Designing a minibinder for an LprI-like protein from Mesorhizobium

How does a small protein settle onto a surface that is both oily and charged? The target, a lysozyme inhibitor LprI-like N-terminal domain-containing protein from Mesorhizobium, offers a mostly helical site where methionines and other nonpolar residues lie among acids, arginines and serines. A binder that displaces water here has to accommodate both kinds of chemistry.

The target sequence: MRRILVSACLAVLAAGSVAHAQECDRNDDSQQMMNICADADYKSADAKLNKAYQELISASDAKARKLLQTAQRAWIAFRDAECSYSAADSEGGSIYPMLISECLTRLTDDRTKQLTADSTCAEGDVSCASPDEDESGDIQ

The starting binder, with 63 residues and three helices: QFNEEDDSENLSEEEKADLREERERWYDFLANGARDDYSQRYAKLIKKMTLSQFRDFLEEILQ

Predicted complex (target, then binder):
Amino acid sequence: MRRILVSACLAVLAAGSVAHAQECDRNDDSQQMMNICADADYKSADAKLNKAYQELISASDAKARKLLQTAQRAWIAFRDAECSYSAADSEGGSIYPMLISECLTRLTDDRTKQLTADSTCAEGDVSCASPDEDESGDIQ
Amino acid sequence: QFNEEDDSENLSEEEKADLREERERWYDFLANGARDDYSQRYAKLIKKMTLSQFRDFLEEILQ
Repeated sequence: MRRILVSACLAVLAAGSVAHAQECDRNDDSQQMMNICADADYKSADAKLNKAYQELISASDAKARKLLQTAQRAWIAFRDAECSYSAADSEGGSIYPMLISECLTRLTDDRTKQLTADSTCAEGDVSCASPDEDESGDIQ
Repeated sequence: QFNEEDDSENLSEEEKADLREERERWYDFLANGARDDYSQRYAKLIKKMTLSQFRDFLEEILQ
């Protein structure tokens, strides 16, 4: 009893991994496939954020790195809570994973833009702190 | 505009009023959610649904 039993357990785990091969088919309009595709889009957005975050961490001194780590943890908690609140009416429904993933993607892409702007700006640079003309509509 | 075609004899006027309110709520949520294609696809479909089709849609996505 024998290495065969251990190999059978490992084979079961490997078979489980193989059975998880359903890929996003963007031509399939089923709710299940749209959930899978929205999750794939989120994972792509999350990978981009993690790359921007790691580049900024690597370019930071110890004090700035600790501040950024603290800000990022708080932002993750906000993102998760906001998306749960926004999609609350669908909780438990088959659409819920899609709505969560769409919300997470939007907030994650916005965060990546913020961190990318930080990585290209000197501290106190006005051009990085001045995104748009927020007062244009009211003046007219 | 929403589809007002009545394809069901089983909905009371109170049920129809409730479904119209819910349809507007779900449309606004899905149409105004971010830039994501999937929610926008559902918003477009909701515009074409009768009230009984919309009820069936809600039951399907909330199950």

Nothing here is measured in a lab, and structures and outcomes alike are computed predictions. Each step makes one substitution in the working design, the best binder so far, and is judged against it.

Step 1. What happens on changing isoleucine 61 to methionine? In the binder's third helix, Ile61 rests against target Ile95 and makes backbone hydrogen bonds with Ser94 and Ile95. Result: The substitution is predicted to be harmful. No reliable bound arrangement emerges, so there are no new contacts to explain why.

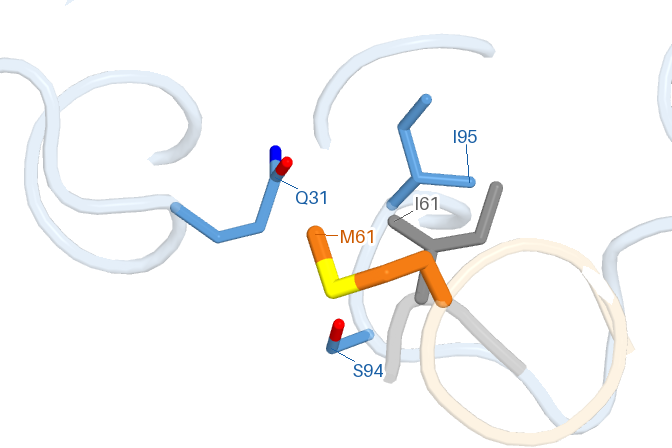
Isoleucine 61 to methionine, with the old side chain in gray, the new one in orange, and target Gln31, Ser94 and Ile95 in blue. Throughout, dashed lines are the polar contacts of just the one model drawn; the text goes by what most predictions agree on, which may be fewer bonds.

Step 2. What about aspartate 36 to glycine? Asp36, in the loop between the binder's first two helices, presses against another acid, target Glu102. Result: Glycine comes out ahead in the prediction and joins the working design. It only grazes Glu102, while binder Gly33 and Arg35 gain contacts with target Arg106 and binder Tyr38 loses a hydrogen bond to target Arg26. Relief of charge repulsion and crowding probably explains the gain.

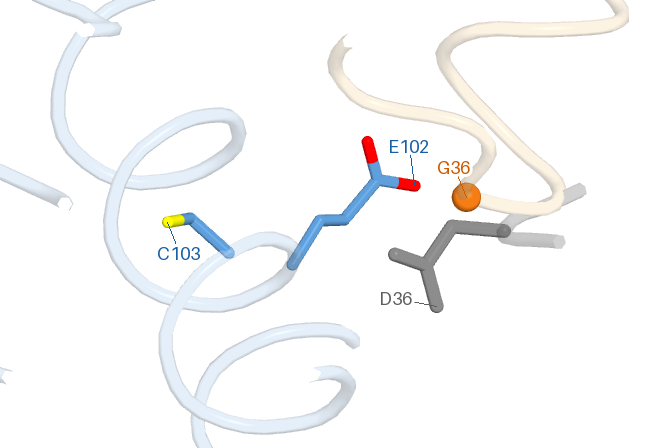
Aspartate 36 to glycine, with target Glu102 and Cys103.

Step 3. How does tyrosine 38 to isoleucine fare? In the second helix, Tyr38 lies against target Met34, Cys37 and Met98, and its backbone hydrogen-bonds to Glu102. Result: This is expected to reduce affinity greatly. The binder cannot be placed with confidence. Isoleucine branches close to the backbone and may fit poorly here.

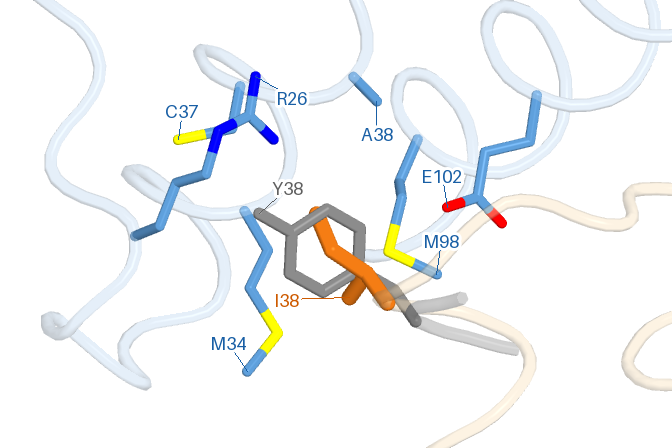
Tyrosine 38 to isoleucine, with target Met34, Cys37, Met98 and Glu102.

Step 4. What does tyrosine 42 to glutamate do? Tyr42, also in the second helix, nestles among target Gln31, Met34, Ile95 and Met98 and hydrogen-bonds to Gln31. Result: The variant comes out far behind in the prediction, with no dependable binding geometry. A charged group is probably a poor replacement for a ring in such oily surroundings.

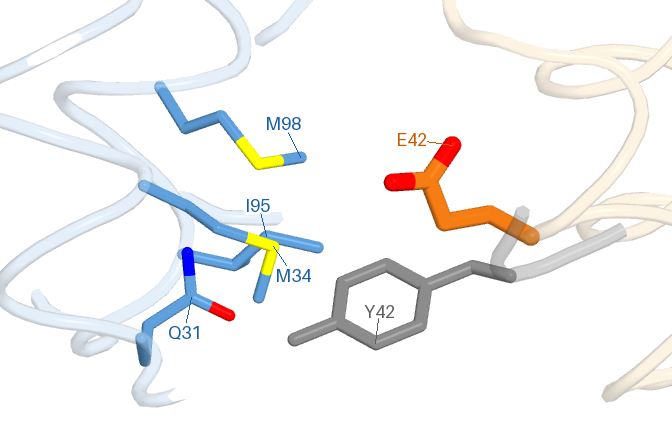
Tyrosine 42 to glutamate, laid onto the earlier design's pose, with target Gln31, Met34, Ile95 and Met98.

Step 5. What follows from changing tyrosine 38 to glutamine? The binder's ring covers target Met34, Cys37 and Met98. Result: The change is predicted to be harmful. Gln38 keeps both methionine contacts but loses Cys37, and binder Asp37 gives up a backbone hydrogen bond to target Glu102 and now lies near the like charge of target Asp41. A polar amide may sit uneasily on this nonpolar patch.

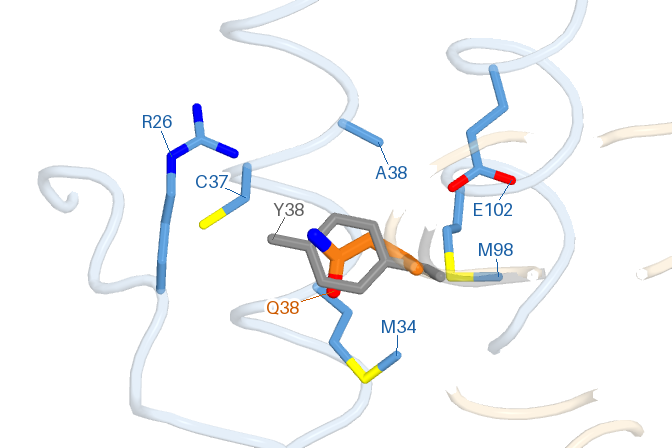
Tyrosine 38 to glutamine, with target Met34, Cys37 and Met98.

Step 6. What about phenylalanine 29 to asparagine? From the first helix, Phe29 leans on target Ser86 and Leu99. Result: The substitution is predicted to be harmless, but brings no gain and is not kept. Asn29 only brushes Ser86, while binder Arg35 leaves target Arg106 to hydrogen-bond with Ser86. That rearrangement may offset the lost packing.

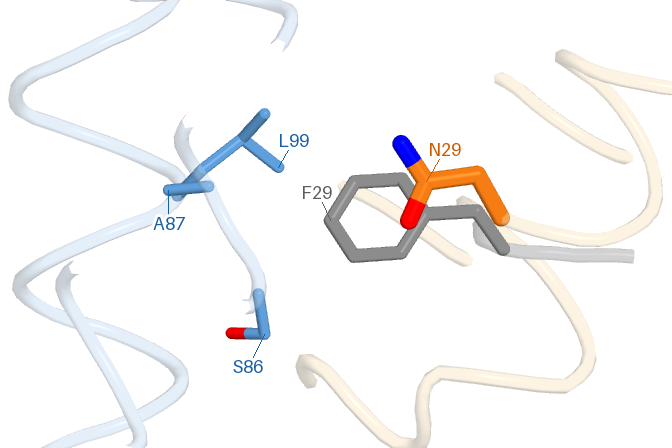
Phenylalanine 29 to asparagine, with target Ser86, Ala87 and Leu99.

Step 7. How does tyrosine 38 to asparagine compare? Tyr38 meets the target's Met34, Cys37 and Met98 with its ring and Glu102 with its backbone. Result: Asparagine comes out behind in the prediction. It still touches both methionines, but binder positions 37 and 38 lose their backbone hydrogen bonds to Glu102. The short amide may disturb the start of this helix.

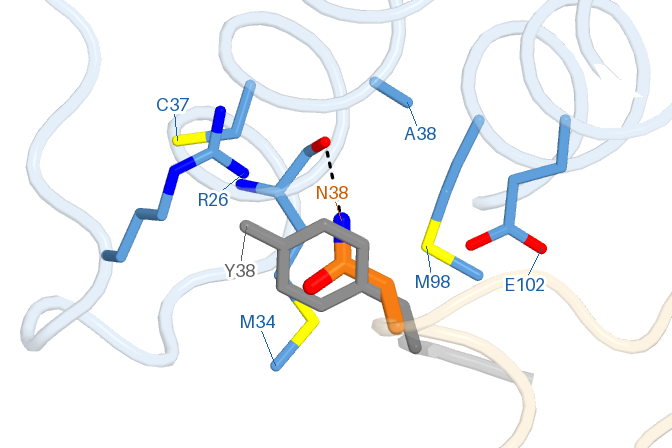
Tyrosine 38 to asparagine, with target Met34, Met98 and Glu102.

Step 8. What is the effect of glycine 36 to threonine? The binder's loop glycine makes only glancing contact with target Glu102. Result: Threonine is expected to reduce affinity. It presses against Glu102 and hydrogen-bonds to it, but binder Asp37 loses its backbone bond to that acid. The loop may need glycine's small size or flexibility more than an added contact.

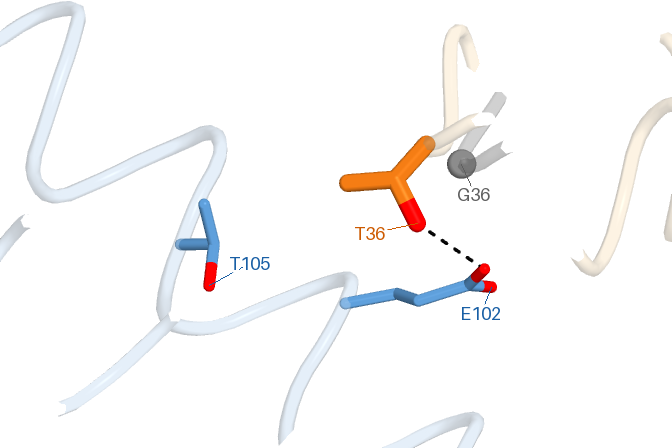
Glycine 36 to threonine, with target Glu102 and Thr105.

Step 9. What happens with tyrosine 42 to leucine? Tyr42 combines a hydrogen bond to target Gln31 with packing against Met34, Ile95 and Met98. Result: This is predicted to be very harmful, and no trustworthy complex emerges. Oiliness alone seems insufficient, which suggests that the ring's shape, its hydroxyl or both matter.

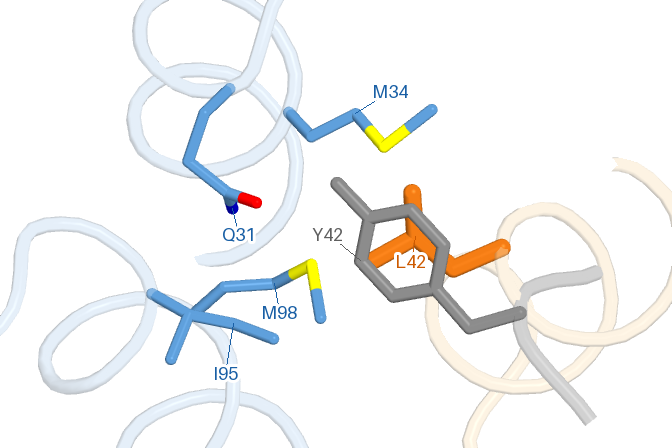
Tyrosine 42 to leucine, with target Gln31, Met34, Ile95 and Met98.

Step 10. What does leucine 45 to glutamine do? Leu45, in the second helix, has no lasting contact with the target. Result: The substitution is predicted to be helpful and is carried forward. Gln45 has no lasting contact either, and binder Gly33 loses its backbone hydrogen bond to target Arg106. The contacts do not explain the gain.

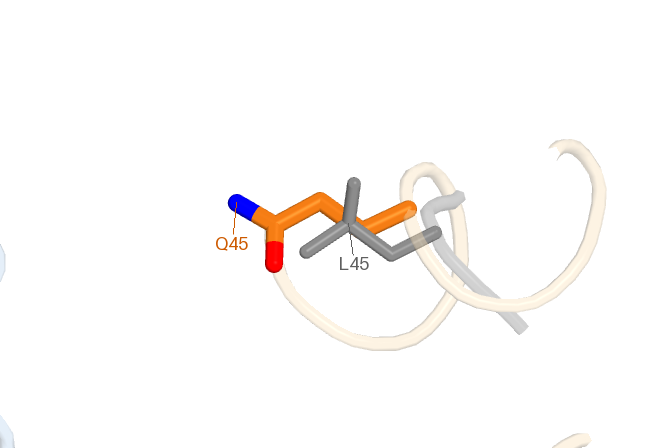
Leucine 45 to glutamine, with no target residue close enough to draw.

Step 11. How does glycine 33 to arginine fare? Near the end of the first helix, Gly33 just brushes target Arg106. Result: Arginine is expected to enhance affinity and enters the working design. Its contact with Arg106 is equally faint, so the interface offers no clear reason. One possibility is that arginine supports the helix better than flexible glycine does.

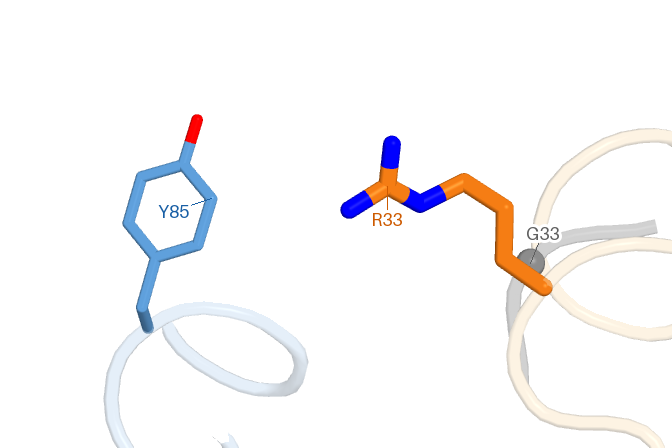
Glycine 33 to arginine, with target Tyr85.

Step 12. What about tyrosine 38 to methionine? In the current working design, Tyr38 touches target Met34, Cys37, Ala38, Met98 and Glu102. Result: Methionine comes out behind in the prediction. It no longer packs against Ala38 or Glu102, and binder Asp37 lies near target Asp41. Binder Arg41 gains contacts with target Arg26 and Met34, but these may not repay the cost of holding a flexible methionine in place.

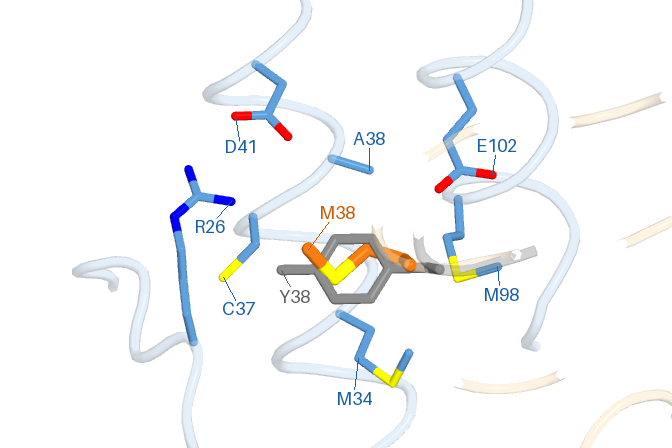
Tyrosine 38 to methionine, with target Met34, Cys37, Ala38, Asp41 and Met98.

Step 13. What follows from changing alanine 34 to tyrosine? At the end of the first helix, Ala34 lightly touches target Leu99 and Arg106. Result: The change is predicted to be harmful. Tyr34 lies against target Ser86, Leu99, Glu102 and Cys103 and hydrogen-bonds to the Leu99 backbone. These added contacts do not explain the loss, though fitting in the ring may introduce strain.

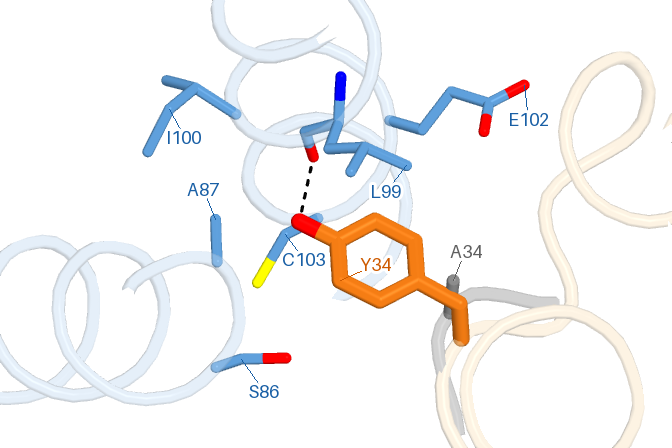
Alanine 34 to tyrosine, with target Ser86, Leu99, Glu102 and Cys103.

Step 14. What is the effect of glutamate 60 to asparagine? Glu60, in the third helix, makes a backbone hydrogen bond to target Ser94. Result: The two come out about level in the prediction, and Glu60 stays. Asn60 makes the same bond, which presumably depends little on the side chain.

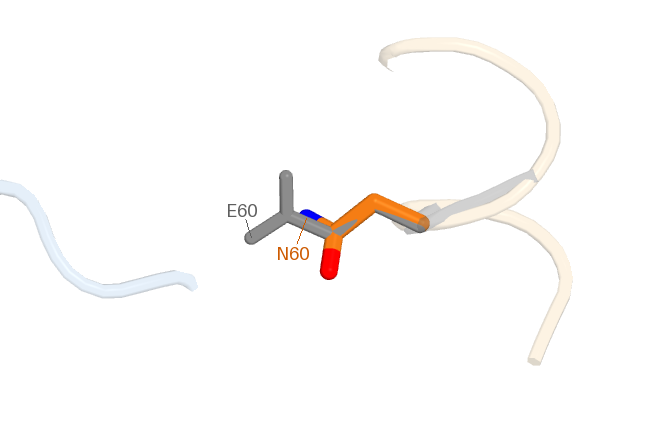
Glutamate 60 to asparagine, with no target residue near enough to show.

Step 15. How does arginine 25 to methionine compare? Arg25, in the first helix, forms a salt bridge with target Asp89. Result: Methionine is expected to reduce affinity. It makes no persistent target contact, and the missing charge pair is the likely cost.

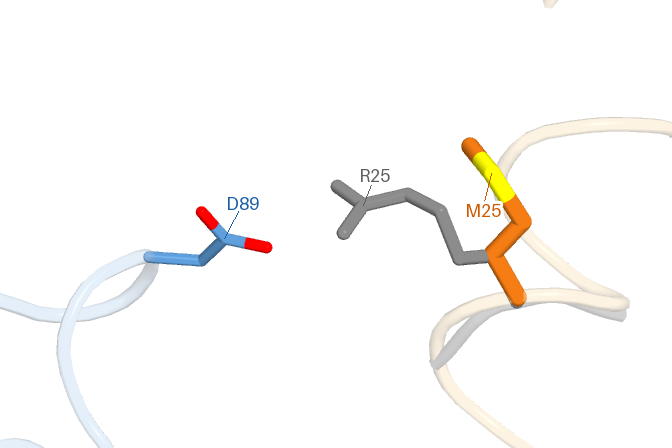
Arginine 25 to methionine, with target Asp89.

Step 16. What happens with arginine 35 to leucine? In the binder's loop, Arg35 lies against target Arg106, bringing two positive charges together. Result: Leucine comes out behind in the prediction. It keeps the packing and removes the like charge, so these contacts do not explain the outcome. Arginine may better suit the water-exposed parts of a generally acidic site.

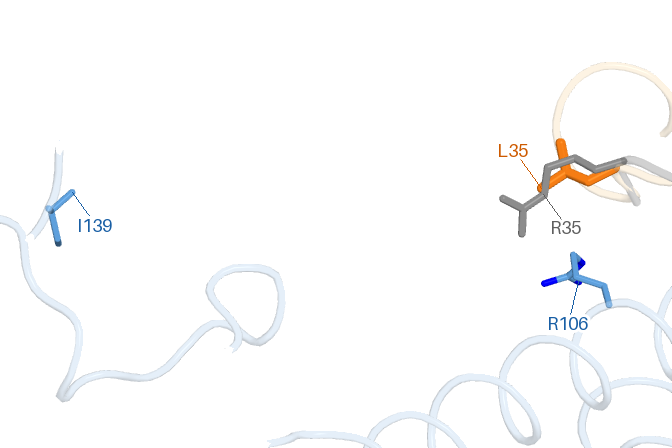
Arginine 35 to leucine, with target Arg106 and Ile139.

Step 17. What does tyrosine 38 to arginine do? Tyr38 spans target Met34, Cys37, Ala38, Met98 and Glu102. Result: The substitution is predicted to be strongly harmful. Arg38 keeps that packing and adds salt bridges to target Asp41 and Glu102, but approaches target Arg26. Binder Asp37 and Ser39 each lose a hydrogen bond to Glu102, and binder Phe29 shifts its contacts. The new charge may disrupt more than its salt bridges repay.

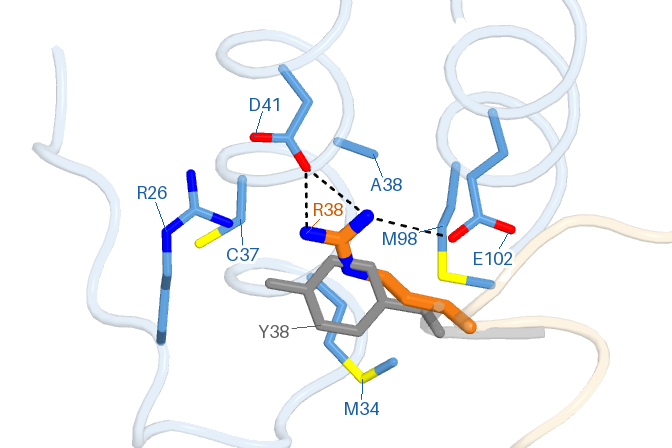
Tyrosine 38 to arginine, with target Arg26, Met34, Asp41, Met98 and Glu102.

Step 18. What about arginine 25 to leucine? The binder's Arg25 pairs with target Asp89. Result: This is expected to reduce affinity. Like methionine, leucine finds no stable partner on the target, again suggesting that the positive charge matters.

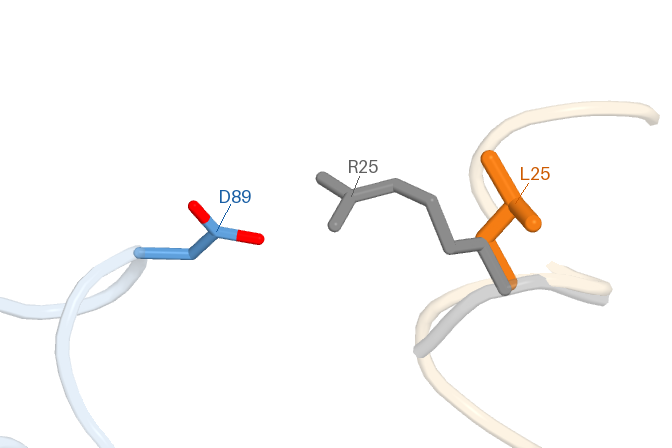
Arginine 25 to leucine, with target Asp89.

Step 19. How does tyrosine 38 to glycine fare? Tyr38 covers the patch around target Met34 and Met98, with its backbone bonded to Glu102. Result: The change is predicted to be harmless, though with no gain the working design keeps tyrosine. Gly38 loses the packing but retains the backbone bond. Binder Arg33 and Gly36 gain backbone hydrogen bonds to target Arg106 and Glu102 respectively, while binder Asp37 loses its own to Glu102. The loop may adjust enough that an absent side chain costs less than an ill-fitting one.

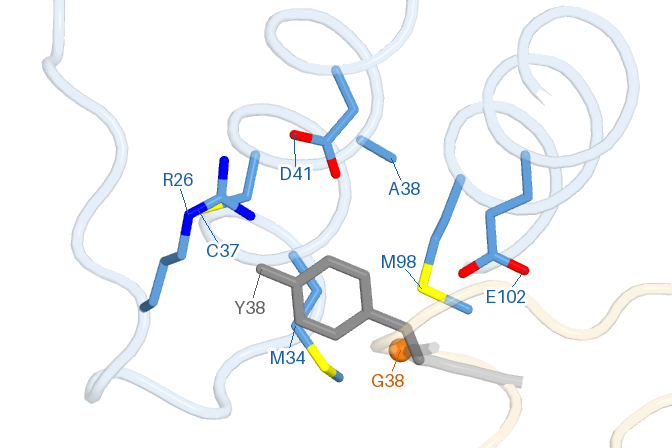
Tyrosine 38 to glycine, with target Met34, Cys37, Met98 and Glu102.

The best design in the series combines aspartate 36 to glycine, leucine 45 to glutamine and glycine 33 to arginine. It comes out far ahead of the start in the prediction, with a confidently modelled interface.

Its sequence: QFNEEDDSENLSEEEKADLREERERWYDFLANRARGDYSQRYAKQIKKMTLSQFRDFLEEILQ

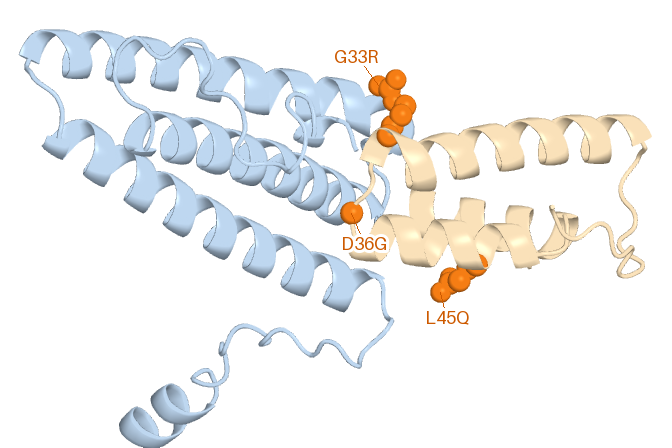
The whole final complex, with the target in pale blue, the binder in pale orange and the side chains that differ from the start as orange spheres.

So what does this target want from a binder? The predictions favor a second helix that lays tyrosines over target Met34 and Met98. Binder Tyr42 also hydrogen-bonds to target Gln31, and neither leucine nor glutamate comes close to replacing it. At binder position 38, only glycine matches tyrosine among the residues tried, so avoiding a poor fit may matter more than filling the space.

Around target Glu102, the predictions favor glycine at binder position 36, followed by hydrogen bonds from the backbone of residues 37 to 39 and the Ser39 side chain. They also favor binder Arg25 opposite target Asp89 and, for less evident reasons, binder Arg33, Arg35 and Gln45. The binder's far end holds target Ser94 and Ile95 through backbone hydrogen bonds, with isoleucine preferred to methionine at position 61. Binder positions 29 and 60 each tolerate asparagine.

The predictions argue against an acid or threonine at binder position 36, a bulky ring at 34, nonpolar replacements for the arginines at 25 and 35, and, above all, isoleucine or arginine at 38 or the loss of tyrosine at 42.